# Reshaping a nanobody against a DksA/traR zinc finger

The target is a DksA/traR C4-type zinc finger from Actinomycetes.

Target sequence: MNTHTQESPADVRHSIDMVLKDAEASRQRQLDDLPPPRDGDPTPASAHRQTVARILAEIRAARRRLADGTFGLCERCRKRIPAERLELRPWTSVCVRCAGV

Starting nanobody, numbered sequentially along the chain: EVQLVESGGGVVQPGGSLRLSCAASGFTFSRSPMYWYRQAAGIERELIASISPAGSTDYVKSVKGRFTISRDNSENTMYLQMNSLRAEDTGLYYCATFEVSNGDGTKRAHWGQGTLVTVSS

Predicted starting complex, target first:
């Protein structure tokens, strides 16, 4: 029995993308359930919609980075983002150090 | 330690059905994509079905419509319901999951020992 082998990068990317697709679908459902945007009026629903839309955009950007081979690299310093940070929030685009700047 | 144990394999006639189980431990099953692979003699292991943590499924063309992957996160168990079995479905069936390591695509695959499915008259 061999419980540990190296796998192809395509299998790893597929696994990560399944998690991102779940997150994308969840945020899209939240957005669909919110009232349509209204011009000129600052409301709590409008602020919440903006937050959900921003996170959805971050998820979609993470899926693009996965497709182009740059997933897991900090966009600011190009160092690898720690795996535990990506496990908690797979659409993270910057490492802890760069996030604090 | 990650452990995956398949069960439910056996000998069936063409057109028959089997239900495979994959009991998982040693990782957060509910947050992990899970996979079924099969391997016929002399052939590379092939992916046949996948299921996301939220339950979204995907299948290869040769099994789509005949096989159904599912999961029970409260039991840490994945299933494969196989209907309308054909001789070409004969093989060793494995469940699998993949760990993410350091965010660079270096990761460990975890496999069970497999459960044998034989489709013959």
């Amino acid at each position: 029995m061999n419980t540990h082998t190296q796998e192809s990068p395509a299998d790893v990317r597929h696994s990560i993308d399944m998690v991102l697709k779940d997150a994308e679908a969840s945020r899209q459902r939240q957005l669909d359930d919110l009232p349509p945007p209204r011009d000129g009026d600052p409301t709590p629903a409008s602020a919440h919609r903006q937050t959900v839309a921003r996170i959805l955009a971050e998820i979609r950007a993470a899926r693009r980075r996965l497709a182009d081979g740059t997933f897991g690299l900090c966009e600011r310093c190009r160092k690898r983002i720690p795996a535990e940070r990506l496990e908690l929030r797979p659409w993270t685009s910057v490492c802890v150090r760069c996030a604090g700047v | 330690e990650v452990q995956l144990v398949e069960s439910g394999g056996g000998v069936v006639q063409p057109g028959g059905s089997l239900r495979l189980s994959c009991a998982a431990s040693g990782f957060t099953f509910s947050r992990s994509p899970m996979y079924w692979y099969r391997q016929a003699a002399g052939i590379e292991r092939e992916l046949i079905a996948s299921i996301s943590p939220a339950g979204s499924t995907d299948y290869v063309k040769s099994v789509k419509g005949r096989f159904t992957i599912s999961r029970d996160n409260s039991e840490n168990t994945m299933y494969l319901q196989m209907n309308s079995l054909r001789a070409e479905d004969t093989g060793l069936y494995y469940c699998a999951t993949f760990e993410v390591s350091n965010g660079d695509g270096t990761k460990r695959a975890h496999w069970g020992q497999g459960t044998l499915v034989t489709v013959s008259s």

Every structure and binding outcome here is computed, not measured.

## 1. S50L and D104W

With S50L in CDR2 and D104W in CDR3, predicted binding is weaker than for the starting design, which remains the current lead. Both mutations replace small polar side chains with larger hydrophobic ones. Neither design docks convincingly, so contacts cannot explain the difference.

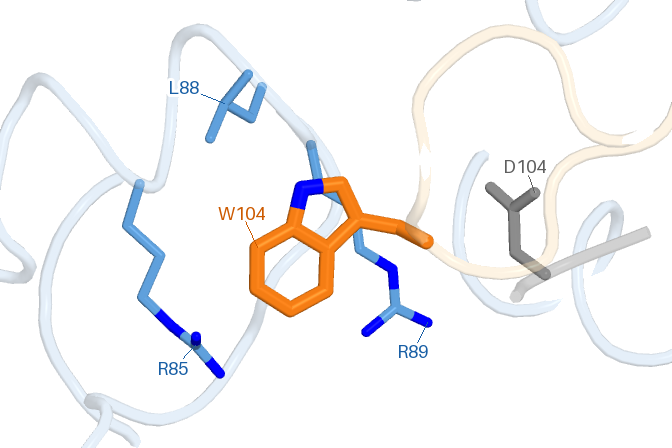
D104W near target Arg85, Leu88 and Arg89, with the old binder laid onto the new pose (old side chain gray, new orange, target residues blue). The close-ups each come from a single predicted structure, whose polar contacts are dashed; a bond that most other predictions lack is treated as absent in the text.

## 2. V100F, N102R and K107L

The CDR3 mutations V100F, N102R and K107L are together disfavored by the calculation. They add an aromatic ring and move a positive charge along the loop, but no reliable binding mode emerges to show which one matters.

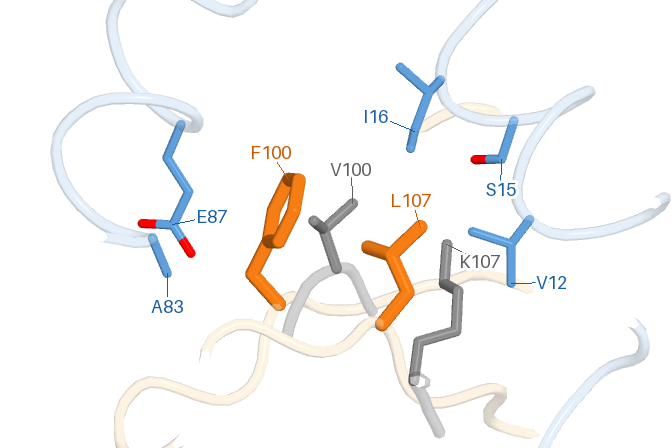
V100F and K107L with target Val12, Ser15, Ile16, Ala83 and Glu87.

## 3. S50G and G103T

Pairing S50G with G103T is predicted to impair binding. CDR2 gains a flexible glycine, while CDR3 trades one for a branched threonine. The nanobody's placement is still too uncertain to interpret.

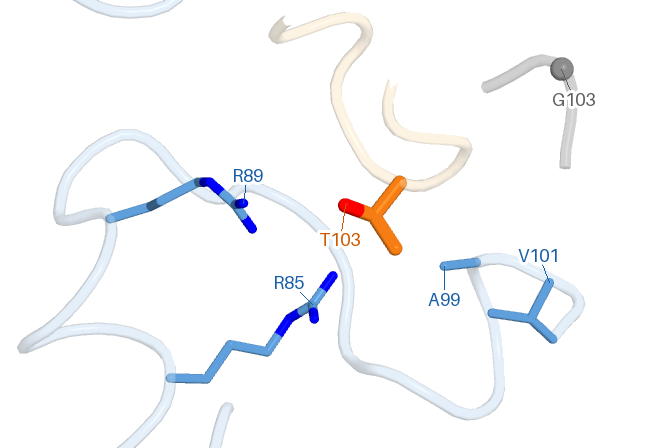
G103T near target Arg85, Arg89, Ala99 and Val101, with the old binder laid onto the new pose.

## 4. P33I and Y35H

In CDR1, P33I and Y35H weaken predicted binding. One removes proline's backbone constraint, and the other installs a smaller, more polar ring. Without a trustworthy complex, the cause is unclear.

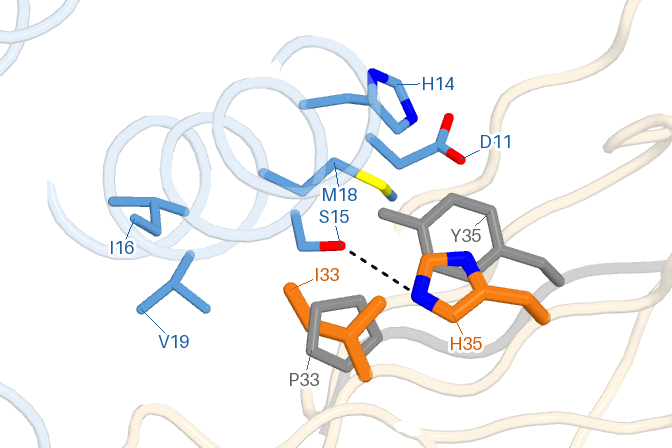
P33I and Y35H beside target His14, Ser15, Met18 and Val19.

## 5. S52R, V100L and D104Q

The variant carrying S52R, V100L and D104Q is disfavored. Its more positive charge and slightly larger aliphatic side chain yield no well-defined interface, and the starting design stays the current lead.

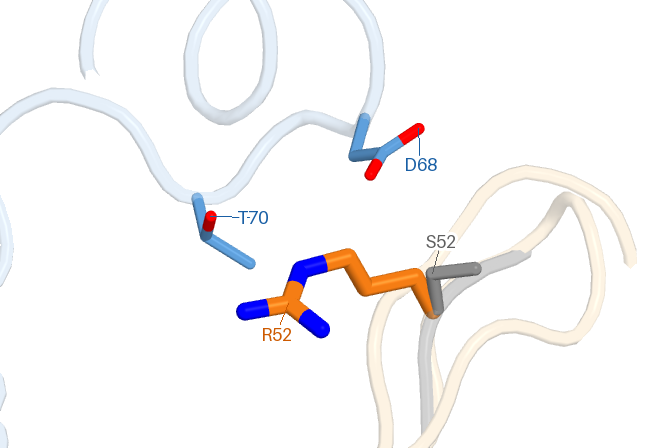
S52R near target Asp68 and Thr70, with the old binder laid onto the new pose.

## 6. E99V and V100F

With E99V and V100F in CDR3, predicted binding is far stronger, and this variant becomes the current lead. The nanobody now adopts a credible pose. Its Phe100 rests against target Ile16, Phe71, Ala83, Leu86 and Glu87, and its backbone hydrogen-bonds to that glutamate. An aromatic ring suits this largely hydrophobic patch.

Binder Val99 only grazes target Glu87, so removing Glu99 may relieve repulsion between like charges. V100F also appeared in the disfavored variant 2, which suggests that its effect depends on the accompanying mutations. Neither change can take sole credit.

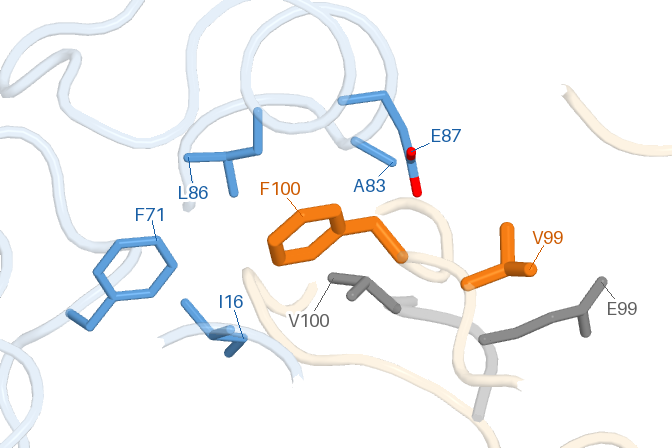
E99V and V100F with target Ile16, Phe71, Ala83, Leu86 and Glu87.

## 7. P53K, A54K and R108T

Together, P53K, A54K and R108T are strongly disfavored, and the pose becomes unreliable. In the current lead, Ala54 lies against target Asp22 and hydrogen-bonds to it through the backbone. Binder Pro53 brushes target Val19 and Asp22, while Arg108 skims target Glu7. Lysines near an aspartate might seem attractive, but these could distort the CDR2 turn that presents the backbone.

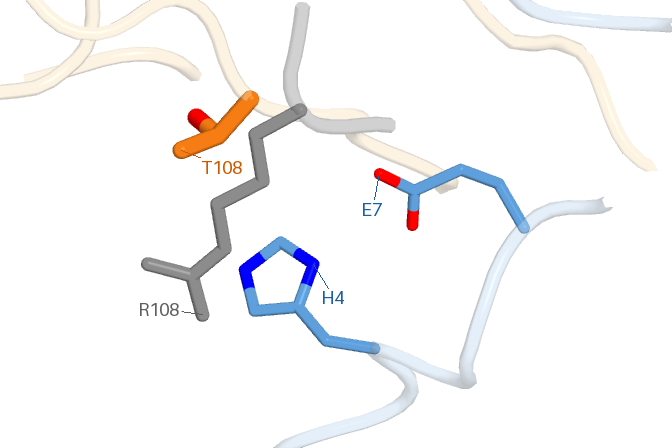
R108T near target His4 and Glu7, with the variant laid onto the earlier pose.

## 8. P33Y, P53N and F98N

Combining P33Y, P53N and F98N is predicted to impair binding severely, leaving no dependable pose. Binder Pro33 had nestled against target Ser15, Met18 and Val19, and Phe98 against target Asp11, Val12 and Ser15. Tyrosine may crowd this helix, asparagine at 98 would cover less of it, and losing Pro53 may loosen CDR2.

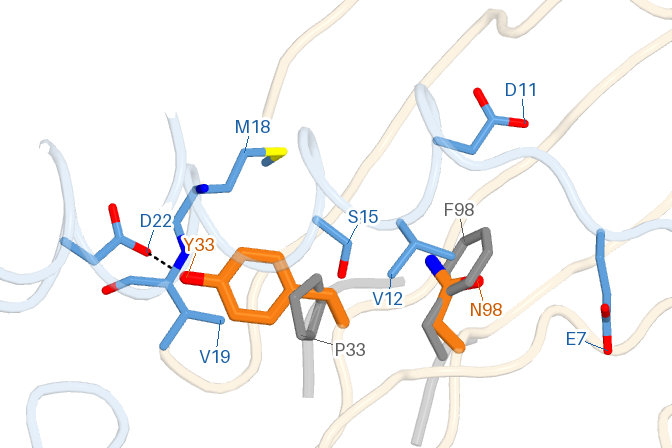
P33Y and F98N along target Asp11, Val12, Ser15, Met18 and Val19.

## 9. F98H and N102Y

F98H with N102Y gives weaker predicted binding. Binder His98 keeps target Val12 and Ser15 but loses Asp11. Binder Tyr102 finds no lasting partner, whereas Asn102 lightly touched target Ala83.

Elsewhere, binder Tyr37 loses its hydrogen bond to target Asp11, and Phe100 loses both its contact with target Ile16 and its backbone bond to Glu87. The smaller, more polar ring at 98 may cover the helix less well.

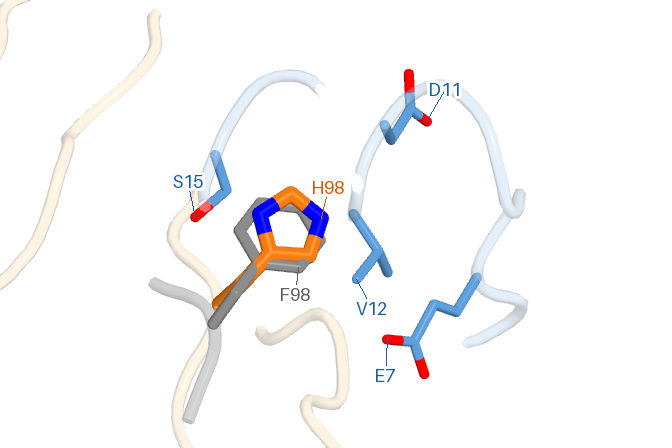
F98H with target Glu7, Asp11, Val12 and Ser15.

## 10. F98W and N102R

F98W and N102R are favored by the calculation, and both enter the current lead. Binder Trp98 covers target Asp11, Val12 and Ser15 as phenylalanine did, and Arg102 stays marginal beside target Ala83.

The gain comes despite losing the hydrogen bonds from binder Tyr37 to target Asp11 and from the Phe100 backbone to target Glu87. The broader indole may bury more helix surface, although the contacts alone do not explain the result.

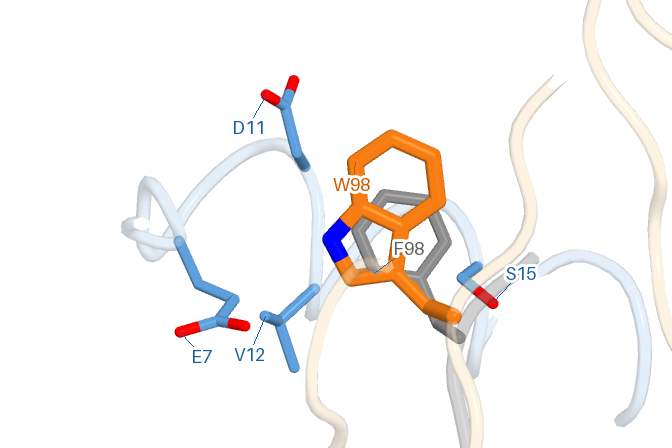
F98W with target Glu7, Asp11, Val12 and Ser15.

## 11. S50R and P53L

After S50R and P53L, predicted binding is much weaker, and docking turns uncertain. Binder Ser50 had sat against target Met18, where a long, charged arginine may not fit. Leucine also removes the rigidity of Pro53, at the edge of target Val19 and Asp22.

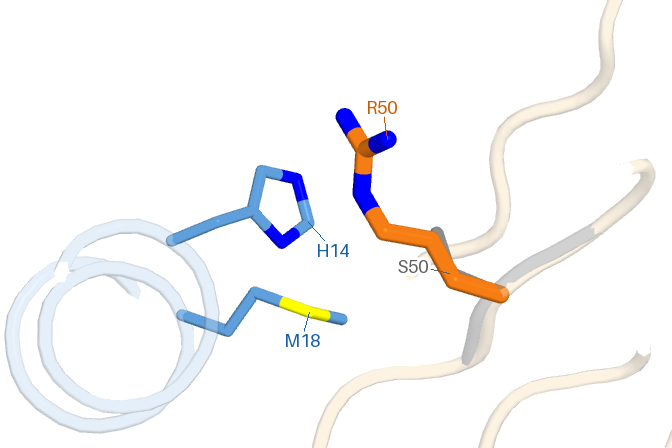
S50R beside target His14 and Met18, with the variant laid onto the earlier pose.

## 12. A54S and K107L

A54S plus K107L is heavily disfavored, with no convincing complex. In the current lead, Lys107 hydrogen-bonds to target Ser15 and lies along Ile16. Leucine can mimic lysine's hydrocarbon stem but not its polar tip. Serine at binder position 54 might also disturb the close approach to target Asp22.

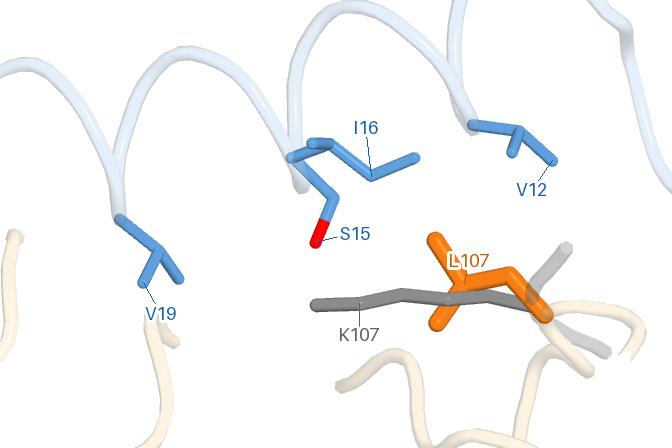
K107L among target Val12, Ser15, Ile16 and Val19.

## 13. Y35L and D104L

Introducing Y35L and D104L is predicted to impair binding. Binder Tyr35 had contacted target His14, Ser15 and Met18, hydrogen-bonding to His14 and the Ser15 backbone. The shorter Leu35 makes no persistent contact. At binder position 104, a light touch along target Arg80 to Ala83 shrinks to Arg80 alone.

Binder Tyr37 and Ser50 gain hydrogen bonds to target Asp11 and His14, respectively, but these apparently do not compensate.

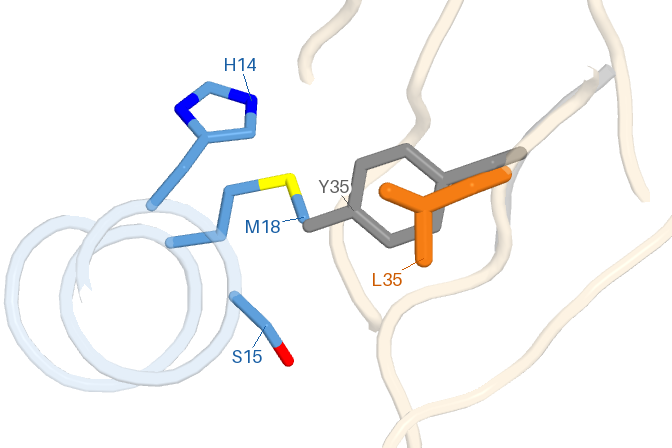
Y35L facing target His14, Ser15 and Met18.

## 14. I51F and P53Y

I51F and P53Y make predicted binding far weaker, and the nanobody can no longer be placed reliably. Its Ile51 had only skimmed target Met18, and Pro53 was similarly peripheral to target Val19 and Asp22. Such light contacts explain little, but two aromatic rings may deform CDR2.

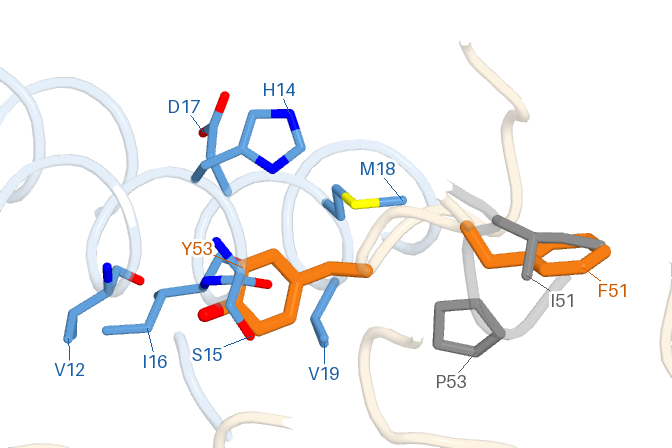
I51F and P53Y near target His14, Ser15, Met18 and Val19, with the variant laid onto the earlier pose.

## 15. R102N, D104P and T106L

R102N, D104P and T106L are predicted to improve binding, and all pass into the current lead. Where Thr106 merely brushed target Val12, Leu106 presses against target Ile16 and Phe71, joining binder Phe100 on the hydrophobic patch. The restored Asn102 contacts target Ala83 and hydrogen-bonds to its backbone.

Binder Pro104 hardly reaches target Arg80, yet the backbones of nearby Ser101 and Gly103 now hydrogen-bond to that arginine. Binder Phe100 regains its backbone bond to target Glu87, though Tyr35 loses its packing against target His14. Proline may organize the loop while leucine extends the buried surface, but their contributions are not separated.

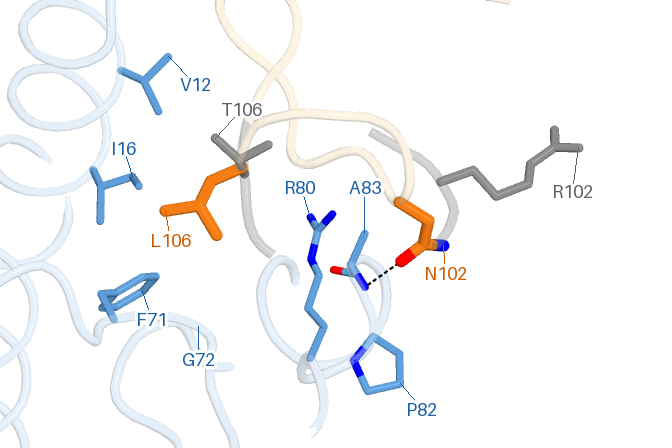
T106L and R102N with target Val12, Ile16, Phe71, Arg80 and Ala83.

## 16. S52K and F100Y

The pair S52K and F100Y is sharply disfavored and has no clear binding mode. Binder Ser52 had touched target Met18 and hydrogen-bonded to Asp22, a spacing that lysine may overshoot. Tyrosine at binder position 100 would bring a hydroxyl toward target Ile16, Phe71 and Leu86, where burying it could be costly. Either mutation could be responsible.

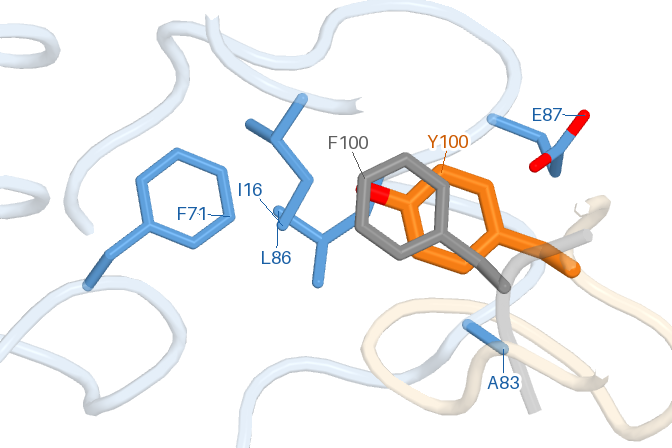
F100Y with target Ile16, Phe71, Ala83, Leu86 and Glu87, with the variant laid onto the earlier pose.

## 17. V99P and K107L

With V99P and K107L, predicted binding is much weaker. Binder Leu107 retains lysine's packing against target Val12 and Ile16 but loses the hydrogen bond to Ser15. Binder Pro99 gives up a faint contact with target Glu87.

Its neighbors suffer too: Trp98 loses target Ser15, and Phe100 its backbone bond to target Glu87, suggesting that proline distorts this stretch. Every variant containing K107L has been disfavored, though none tests it alone.

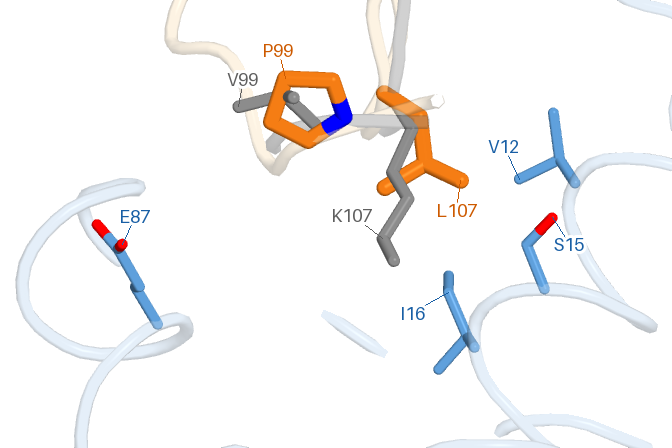
V99P and K107L with target Val12, Ser15, Ile16 and Glu87.

## 18. S56K and N102D

S56K and N102D leave predicted binding about the same, so the current lead is kept. Binder Lys56, like serine, stays at the fringe of target Met18 and Asp22. Binder Asp102, similar in shape to asparagine, preserves the packing and hydrogen bond with target Ala83. Binder Ser50 and Trp98 lose contact with target Met18 and Ser15, respectively, at no evident net cost.

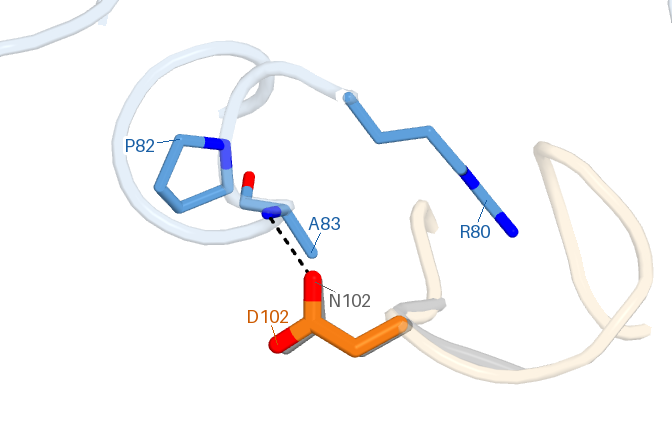
N102D beside target Arg80, Pro82 and Ala83.

## What this target wants from a binder

The best design overall is variant 15, with far stronger predicted binding than the start. It carries F98W, E99V, V100F, D104P and T106L.

Final sequence: EVQLVESGGGVVQPGGSLRLSCAASGFTFSRSPMYWYRQAAGIERELIASISPAGSTDYVKSVKGRFTISRDNSENTMYLQMNSLRAEDTGLYYCATWVFSNGPGLKRAHWGQGTLVTVSS

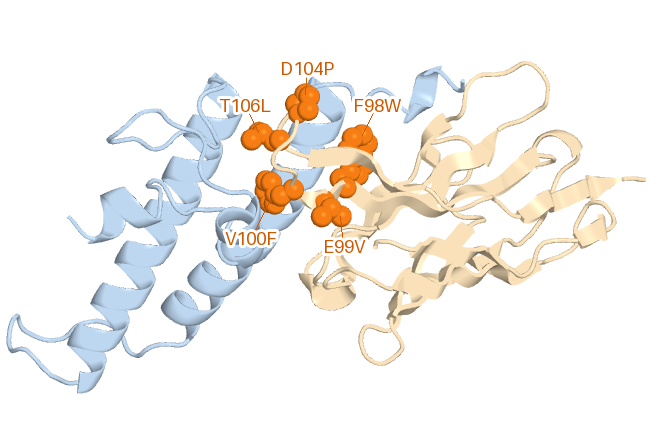
The final complex, with the target pale blue, the binder pale orange and side chains that differ from the start as orange spheres.

The predictions favor hydrophobic CDR3 side chains, Phe100 and Leu106, on the patch around target Ile16 and Phe71. They also favor a loop, here containing Val99 and Pro104, whose backbone can hydrogen-bond to target Arg80 and Glu87. Asparagine or aspartate at binder position 102 can engage target Ala83.

Along the target helix from Asp11 to Asp22, the preferred binder offers broad aromatics in Trp98 and Tyr35, a compact Pro33, and Lys107 to hydrogen-bond to target Ser15. Small CDR2 residues, Ser50, Ser52 and Ala54, fit around target Met18 and Asp22.

The calculations disfavor variants that put bulk at binder positions 50 to 54, shrink the ring at 98, introduce Pro99 or Tyr100, or replace Pro33, Tyr35 or Lys107. Because these mutations always came in combinations, each single-position preference remains an inference.